# Varying an antibody Fv against a Halomonadaceae type III secretion protein

Target, a type III secretion protein from Halomonadaceae: MNDNDDRDAADLLHLMGHLYLKSGQAQRGLALLLIANRMAPDHLGVLHALCRGFLTTGNGQRAINVIARLEASGQHDNTLLLLRSRAEWLNGEHASARQHFQTYLERRKREEGRLGPPSTDANQRGEPAA

Starting Fv (heavy chain H: and light chain L:, each numbered sequentially): VH: EVQLQQSGAELVKPGASVKLSCKASGYTFTEYIMHWVKQRPGRGLEWIGRILPLLGRKKYNLKFKSKATLTVDKPSSTAYMQLSSLTSEDSAVYYCARPIEEDDRSLGYWGQGTTLTVSS VL: QAVVTQESALTTSPGETVTLTCRSSTGAVTMLNGANWVQEKPRHLFTGLIGGTSNRVPGVPARFSGSLIGNKAALTITGAQTEDEAIYFCALYYSSRFVFGGGTKLTVL

Predicted starting complex, target first:
Amino acid sequence: MNDNDDRDAADLLHLMGHLYLKSGQAQRGLALLLIANRMAPDHLGVLHALCRGFLTTGNGQRAINVIARLEASGQHDNTLLLLRSRAEWLNGEHASARQHFQTYLERRKREEGRLGPPSTDANQRGEPAA
Amino acid sequence: EVQLQQSGAELVKPGASVKLSCKASGYTFTEYIMHWVKQRPGRGLEWIGRILPLLGRKKYNLKFKSKATLTVDKPSSTAYMQLSSLTSEDSAVYYCARPIEEDDRSLGYWGQGTTLTVSS
Amino acid sequence: QAVVTQESALTTSPGETVTLTCRSSTGAVTMLNGANWVQEKPRHLFTGLIGGTSNRVPGVPARFSGSLIGNKAALTITGAQTEDEAIYFCALYYSSRFVFGGGTKLTVL
Repeated sequence: MNDNDDRDAADLLHLMGHLYLKSGQAQRGLALLLIANRMAPDHLGVLHALCRGFLTTGNGQRAINVIARLEASGQHDNTLLLLRSRAEWLNGEHASARQHFQTYLERRKREEGRLGPPSTDANQRGEPAA
Repeated sequence: EVQLQQSGAELVKPGASVKLSCKASGYTFTEYIMHWVKQRPGRGLEWIGRILPLLGRKKYNLKFKSKATLTVDKPSSTAYMQLSSLTSEDSAVYYCARPIEEDDRSLGYWGQGTTLTVSS
Repeated sequence: QAVVTQESALTTSPGETVTLTCRSSTGAVTMLNGANWVQEKPRHLFTGLIGGTSNRVPGVPARFSGSLIGNKAALTITGAQTEDEAIYFCALYYSSRFVFGGGTKLTVL
């Protein structure tokens, strides 16, 4: 077996795990994503899905650990702020969760403002992640 | 409790092969990676490779890819490492190690080691 | 190829706090390196202490903690005890393989 075979198997487990998460079978989805991560530990798509699996099953601390790995790999997209906010809320870190969510909203507003003229009022109020 | 019980010391001649064992207990064997590590005096520690027992999927340090072969026997919860074409450079203590739950790239639980002596 | 560097020896006293470090030749140590700390006592007795930078192995005393300090991984022993006299290895993960440091001999006097 070679590294390409492990990556292909991880891709399949990633897809299946994602589909189980979407269907509300979060524990089954998480189990598949853990196997995928063991086969391909540096697979960014698996890490993102694994983070969502931990959030869905209520494990904010393990989600934060995955987010830290994603950030160390150079991932800094606005979605990570939202995921971190959700993880912090689960951990009871409400002030930090609100700050990260507010930063997420501010970045999203700037990106929306770059797309076209401001003709409708966008919701500017921050809220914890849903 | 997690326990990794390794096979006893081996004394073998150059050119032979040897199969070292690591019997796991206290957890579900198929759920965790098994790592293998080599220790030589004055040479420090070297990672040999790992196996995922559920699927039999393996990764090797390139240095050991033609030397070591990792296998498992799921019914006995036992991991094996076969070392081929033995030379004096293979004289070492060999360990199996299992990750902690939090990170599969960890070396949290260790076997007691198996001493291999290759002597003419 | 990556080289992992540790202090060769450190001396401390019972009750003191001591910090061991682990440096990578490739740059700053990060969460991607998933630093491991392992204790070796006489007759090749290895005990895992820390994995994934800061996760204590179950059963390891709370005086052992792992962290990132500056560009290095660190093992901190808060309130060292005489039985902590040992050799401590760190291991860093690099894209599918581990590289071990040379070990730090900790003497507790």

All structures and effects described here are predictions, with no binding measured.

## Round 1

With H:Ile33Met and H:Arg50Tyr, the binder likely ranks far below the parent sequence. H:Ile33 rests against target Arg38 and H:Arg50 forms a salt bridge with target Asp6, whereas the variant has no reliable docked structure. Tyrosine cannot supply that positive charge, although methionine may also contribute to the loss.

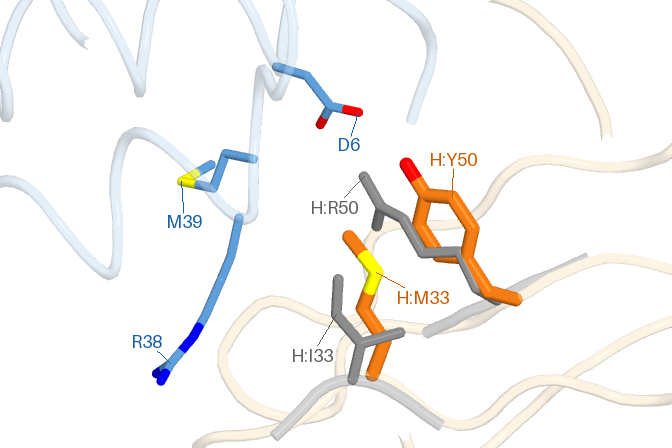
H:Arg50Tyr and H:Ile33Met near target Asp6, Arg38 and Met39, with old side chains gray, new ones orange and target residues blue. Throughout, dashed lines are the polar contacts of just the one model drawn; the discussion ignores those that don't recur across predictions.

## Round 2

H:Asp104Asn with L:Asn55Leu yields a large predicted loss and no dependable binding mode. In the parent, H:Asp104 pairs with target Arg38, while L:Asn55 only grazes target Asn65. Neutralizing the aspartate is the more obvious suspect.

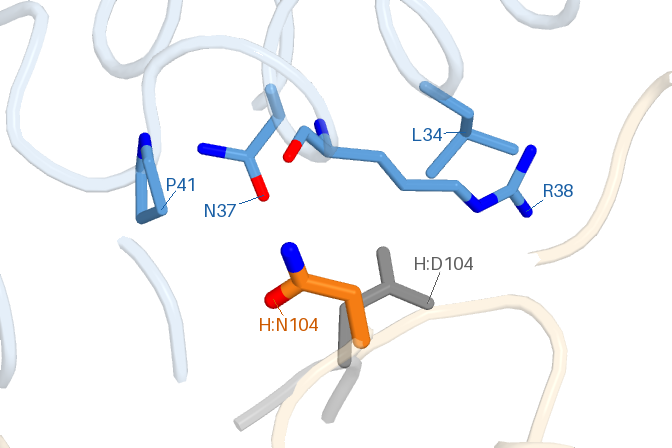
H:Asp104Asn beside target Leu34, Asn37, Arg38 and Pro41.

## Round 3

With H:Lys59Arg and L:Met31Trp, the modelled association deteriorates sharply, leaving the placement uncertain. H:Lys59 brushes target Asp3, Asp6 and Met39, and arginine preserves its charge. L:Met31 lies against target Ala68 and Arg69, where a rigid indole may fit less readily than flexible methionine.

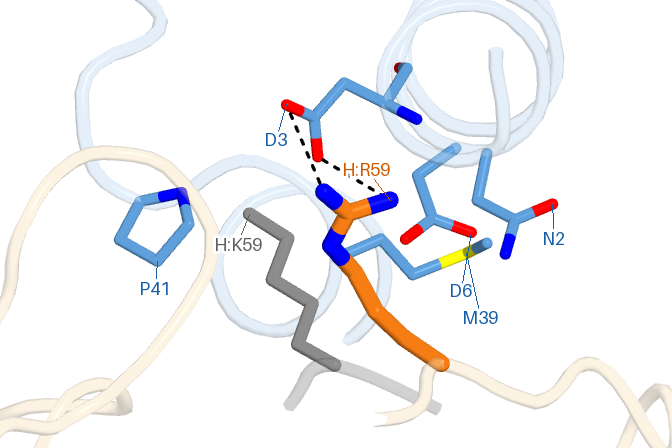
H:Lys59Arg with target Asn2, Asp3, Asp6, Met39 and Pro41.

## Round 4

Grafting H:Arg57Leu and H:Asp104Gln onto the parent sequence greatly loosens its predicted grip, and no convincing complex emerges. H:Arg57 normally contacts target Met1 and Met39, hydrogen-bonds to the Asp5 backbone and pairs with Asp6. H:Asp104 pairs with target Arg38. Both replacements remove a complementary charge, so either could be responsible.

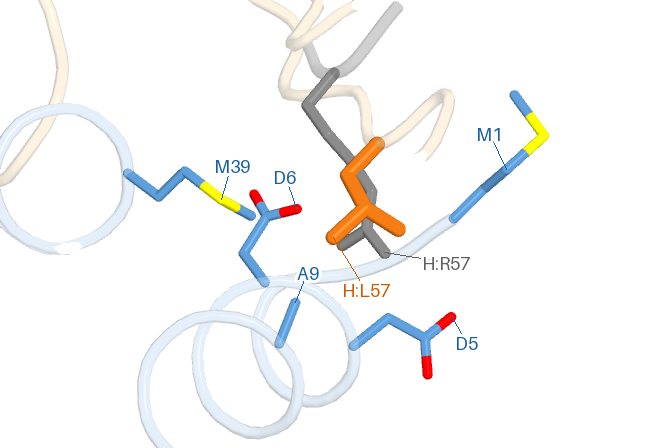
H:Arg57Leu among target Met1, Asp5, Asp6, Ala9 and Met39.

## Round 5

Carrying H:Glu101Asp and L:Met31Thr, the binder is expected to fall far behind its parent, with its docking unresolved. Both side chains become shorter. Aspartate may struggle to maintain the salt bridge from H:Glu101 to target Arg62, and threonine may not reach across target Ala68 and Arg69.

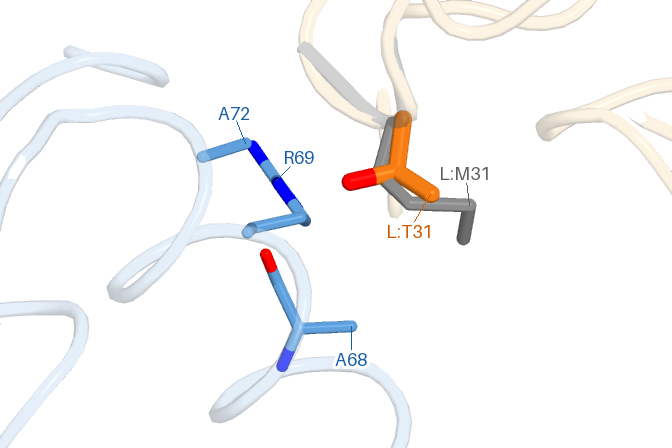
L:Met31Thr overlaid on the parent structure, with target Ala68, Arg69 and Ala72.

## Round 6

For L:Leu32Ala with L:Tyr93Phe, the computed verdict is a heavy loss, without a trustworthy pose. L:Leu32 covers target Arg69, Ala72 and Ser73, a surface that alanine would probably leave exposed. L:Tyr93 has only marginal contact with target Pro41 and Asp42, but its hydroxyl could still matter.

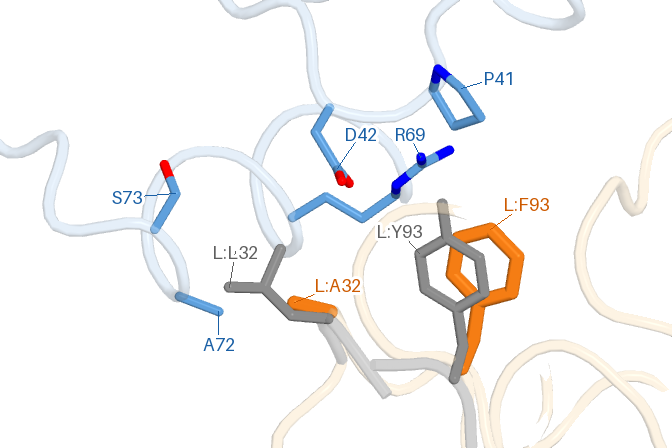
L:Leu32Ala and L:Tyr93Phe overlaid on the parent structure, near target Pro41, Asp42, Arg69, Ala72 and Ser73.

## Round 7

With H:Leu52Gly and H:Leu54Asn, predicted association weakens greatly and the Fv finds no settled position. H:Leu52 contacts target Met39, and H:Leu54 contacts target Ile35. Deleting one side chain and making the other polar plausibly strips this hydrophobic patch of its partners.

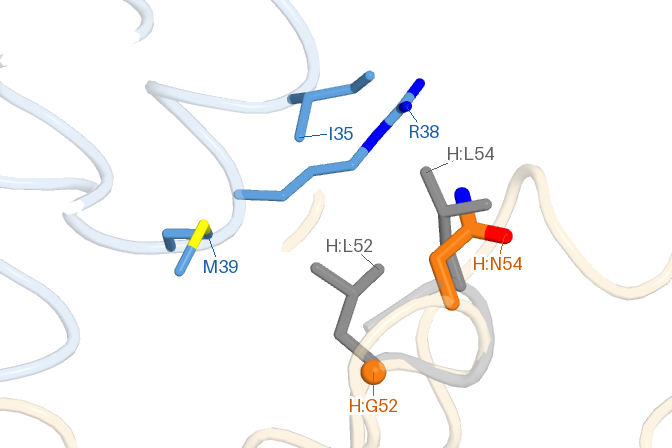
H:Leu52Gly and H:Leu54Asn overlaid on the parent structure, facing target Ile35, Arg38 and Met39.

## Round 8

Introducing H:Leu52Phe and H:Arg105Tyr greatly improves the predicted grip, and this variant becomes the parent sequence. Where leucine contacts target Met39, phenylalanine also reaches Ile35 and Arg38. H:Arg105 sits by target Pro41 and close to the like charge of Arg69, whereas tyrosine lies against Arg69 and hydrogen-bonds to it. Broader packing and relief of repulsion may both help.

Neighboring contacts shift too. H:Glu102 settles against target Leu34 and Arg38, H:Glu101 trades its backbone hydrogen bond to target Arg62 for packing, and H:Asp104 loses its hold on target Arg38.

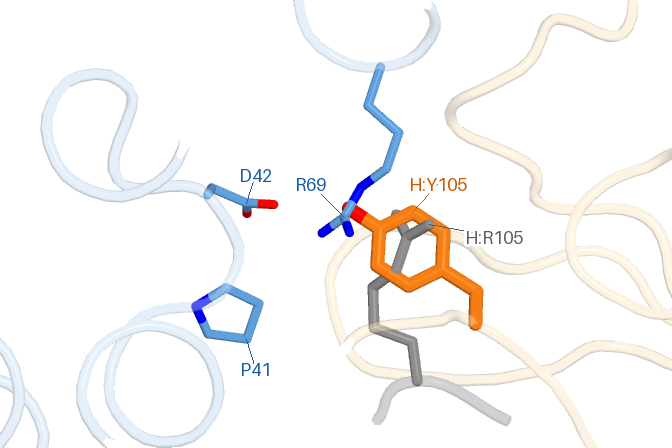
H:Arg105Tyr with target Pro41, Asp42 and Arg69.

## Round 9

With H:Tyr32Arg and H:Glu101Thr, the binder likely ranks well below the new parent and cannot be placed with confidence. Threonine lacks the charge that pairs H:Glu101 with target Arg62. H:Tyr32 just skims target Arg38, so an arginine here could add repulsion.

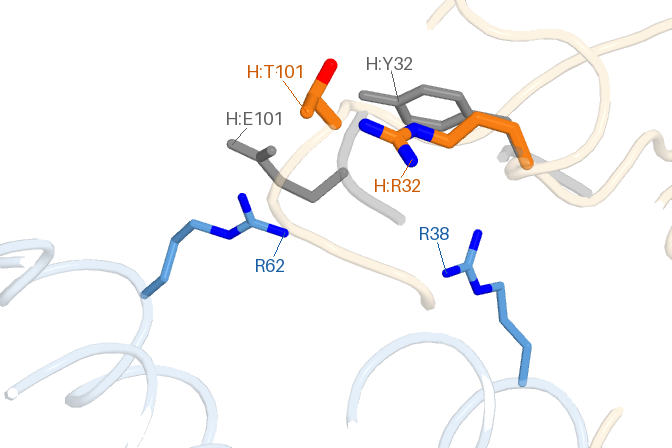
H:Glu101Thr and H:Tyr32Arg overlaid on the parent structure, with target Arg38 and Arg62.

## Round 10

H:Arg57Ser with H:Glu101Asp registers a large predicted loss. H:Ser57 still touches target Met39, but a hydrogen bond replaces the salt bridge to Asp6. H:Asp101 hardly reaches target Arg62, consistent with a need for glutamate's length. H:Ile33 also loses target Arg38, and H:Asp103 loses packing on target Leu50 and a backbone hydrogen bond with Arg69. New hydrogen bonds from H:Arg50 and H:Glu102 to target Arg38 apparently do not compensate.

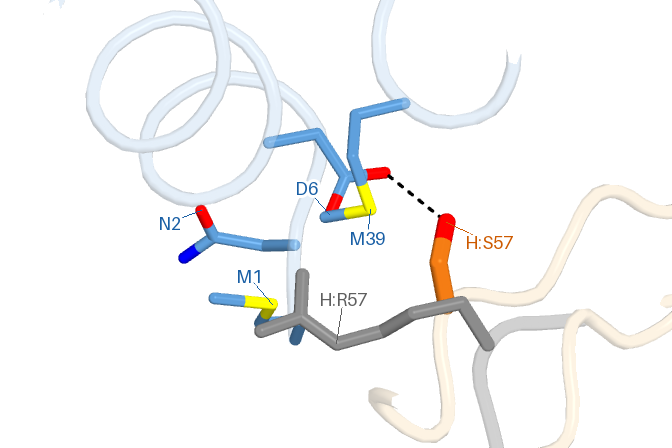
H:Arg57Ser near target Met1, Asn2, Asp6 and Met39.

## Round 11

With H:Glu102Gln and L:Leu32Trp, the computed association suffers badly, and no credible arrangement is found. Glutamine resembles H:Glu102 in shape but cannot form its salt bridge with target Arg62. Tryptophan may be too bulky for the place L:Leu32 occupies against target Arg69, Ala72 and Ser73.

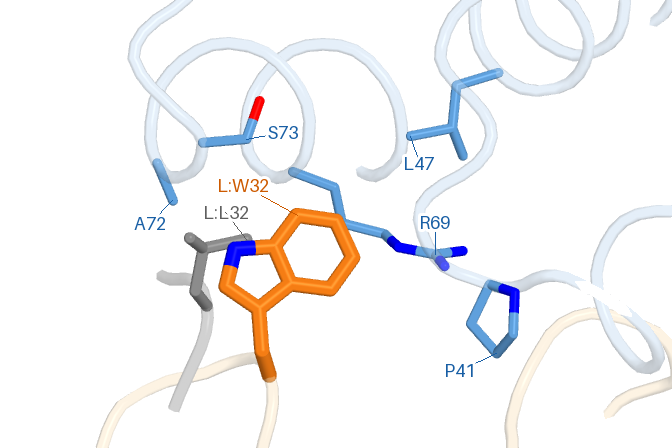
L:Leu32Trp with target Pro41, Leu47, Arg69, Ala72 and Ser73.

## Round 12

Adding H:Thr30Ile and L:Ser95Thr loosens the predicted grip, though less severely. Neither threonine nor isoleucine at H:30 makes a stable target contact, and L:95 remains at the fringe of target Asp42. Elsewhere, H:Asp103 loses its salt bridge with target Arg69, an effect the local contacts do not explain.

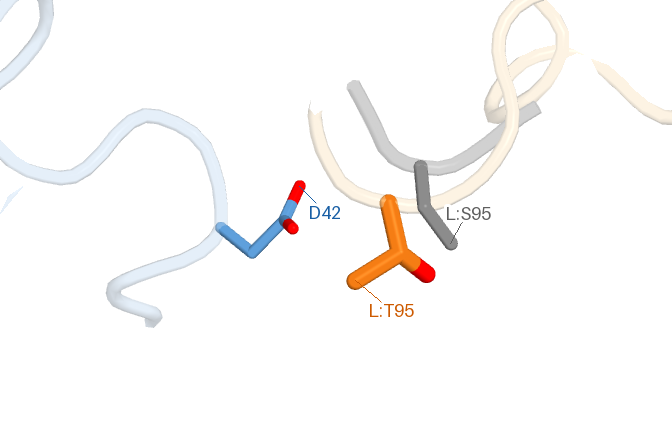
L:Ser95Thr beside target Asp42.

## Round 13

With H:Phe52Leu and H:Glu102Ser, the binder is predicted to trail its parent by a wide margin, with no well-defined complex. Restoring leucine probably reduces coverage of target Ile35 and Arg38. The starting design docks with that leucine, however, which casts suspicion on serine: it lacks both the reach of H:Glu102 toward target Leu34 and Arg38 and its charge for Arg62.

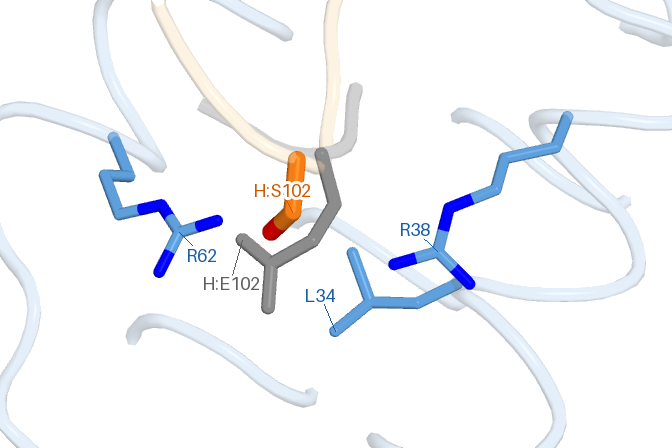
H:Glu102Ser with target Leu34, Arg38 and Arg62.

## Round 14

For L:Gly34Tyr with L:Phe98Leu, the computed verdict is a gain, and both changes are kept. L:Gly34 makes no lasting target contact, but tyrosine lies against target Arg69. H:Tyr105 gives up its own packing there and hydrogen-bonds to the side chain and backbone of target Asn37, while H:Asp103 leaves target Leu50. The added ring plausibly helps, since aromatic faces suit arginine. L:98 has no steady target contact before or after, but an indirect contribution remains possible.

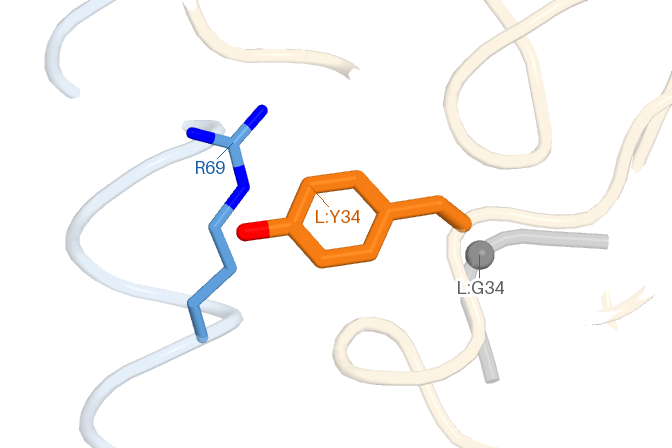
L:Gly34Tyr beside target Arg69.

## The resulting design

The best design carries H:Leu52Phe, H:Arg105Tyr, L:Gly34Tyr and L:Phe98Leu. It has a confidently modelled interface and is predicted to bind far better than the starting Fv.

Final sequence: VH: EVQLQQSGAELVKPGASVKLSCKASGYTFTEYIMHWVKQRPGRGLEWIGRIFPLLGRKKYNLKFKSKATLTVDKPSSTAYMQLSSLTSEDSAVYYCARPIEEDDYSLGYWGQGTTLTVSS VL: QAVVTQESALTTSPGETVTLTCRSSTGAVTMLNYANWVQEKPRHLFTGLIGGTSNRVPGVPARFSGSLIGNKAALTITGAQTEDEAIYFCALYYSSRLVFGGGTKLTVL

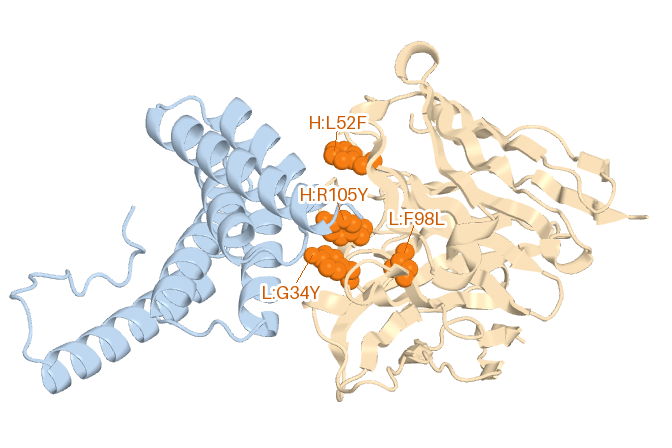
The final complex, with the target pale blue, the binder pale orange and side chains that differ from the start as orange spheres.

## What the target favors

Because the changes come in pairs, preferences at individual positions are inferences. The predictions favor acidic side chains in the third heavy-chain loop: H:Glu101, H:Glu102 and H:Asp103 all pair with target Arg62, and H:Asp103 also with Arg69. The target's acidic N-terminus calls for the opposite charge, with H:Arg57 meeting Asp6 and H:Lys59 meeting Asp3.

Target Ile35, Met39 and the stem of Arg38 favor hydrophobic cover from H:Ile33, H:Phe52, H:Leu54 and H:Leu55. Around target Arg69, the preferred partners are the medium-sized nonpolar L:Met31 and L:Leu32 and the aromatic L:Tyr34, with H:Tyr105 hydrogen-bonding to target Asn37 nearby.

The predictions discourage neutralizing or shortening the charged contacts, placing positive charge beside the target's arginines, stripping the hydrophobic patch, and putting either small residues or tryptophan at L:31 and L:32.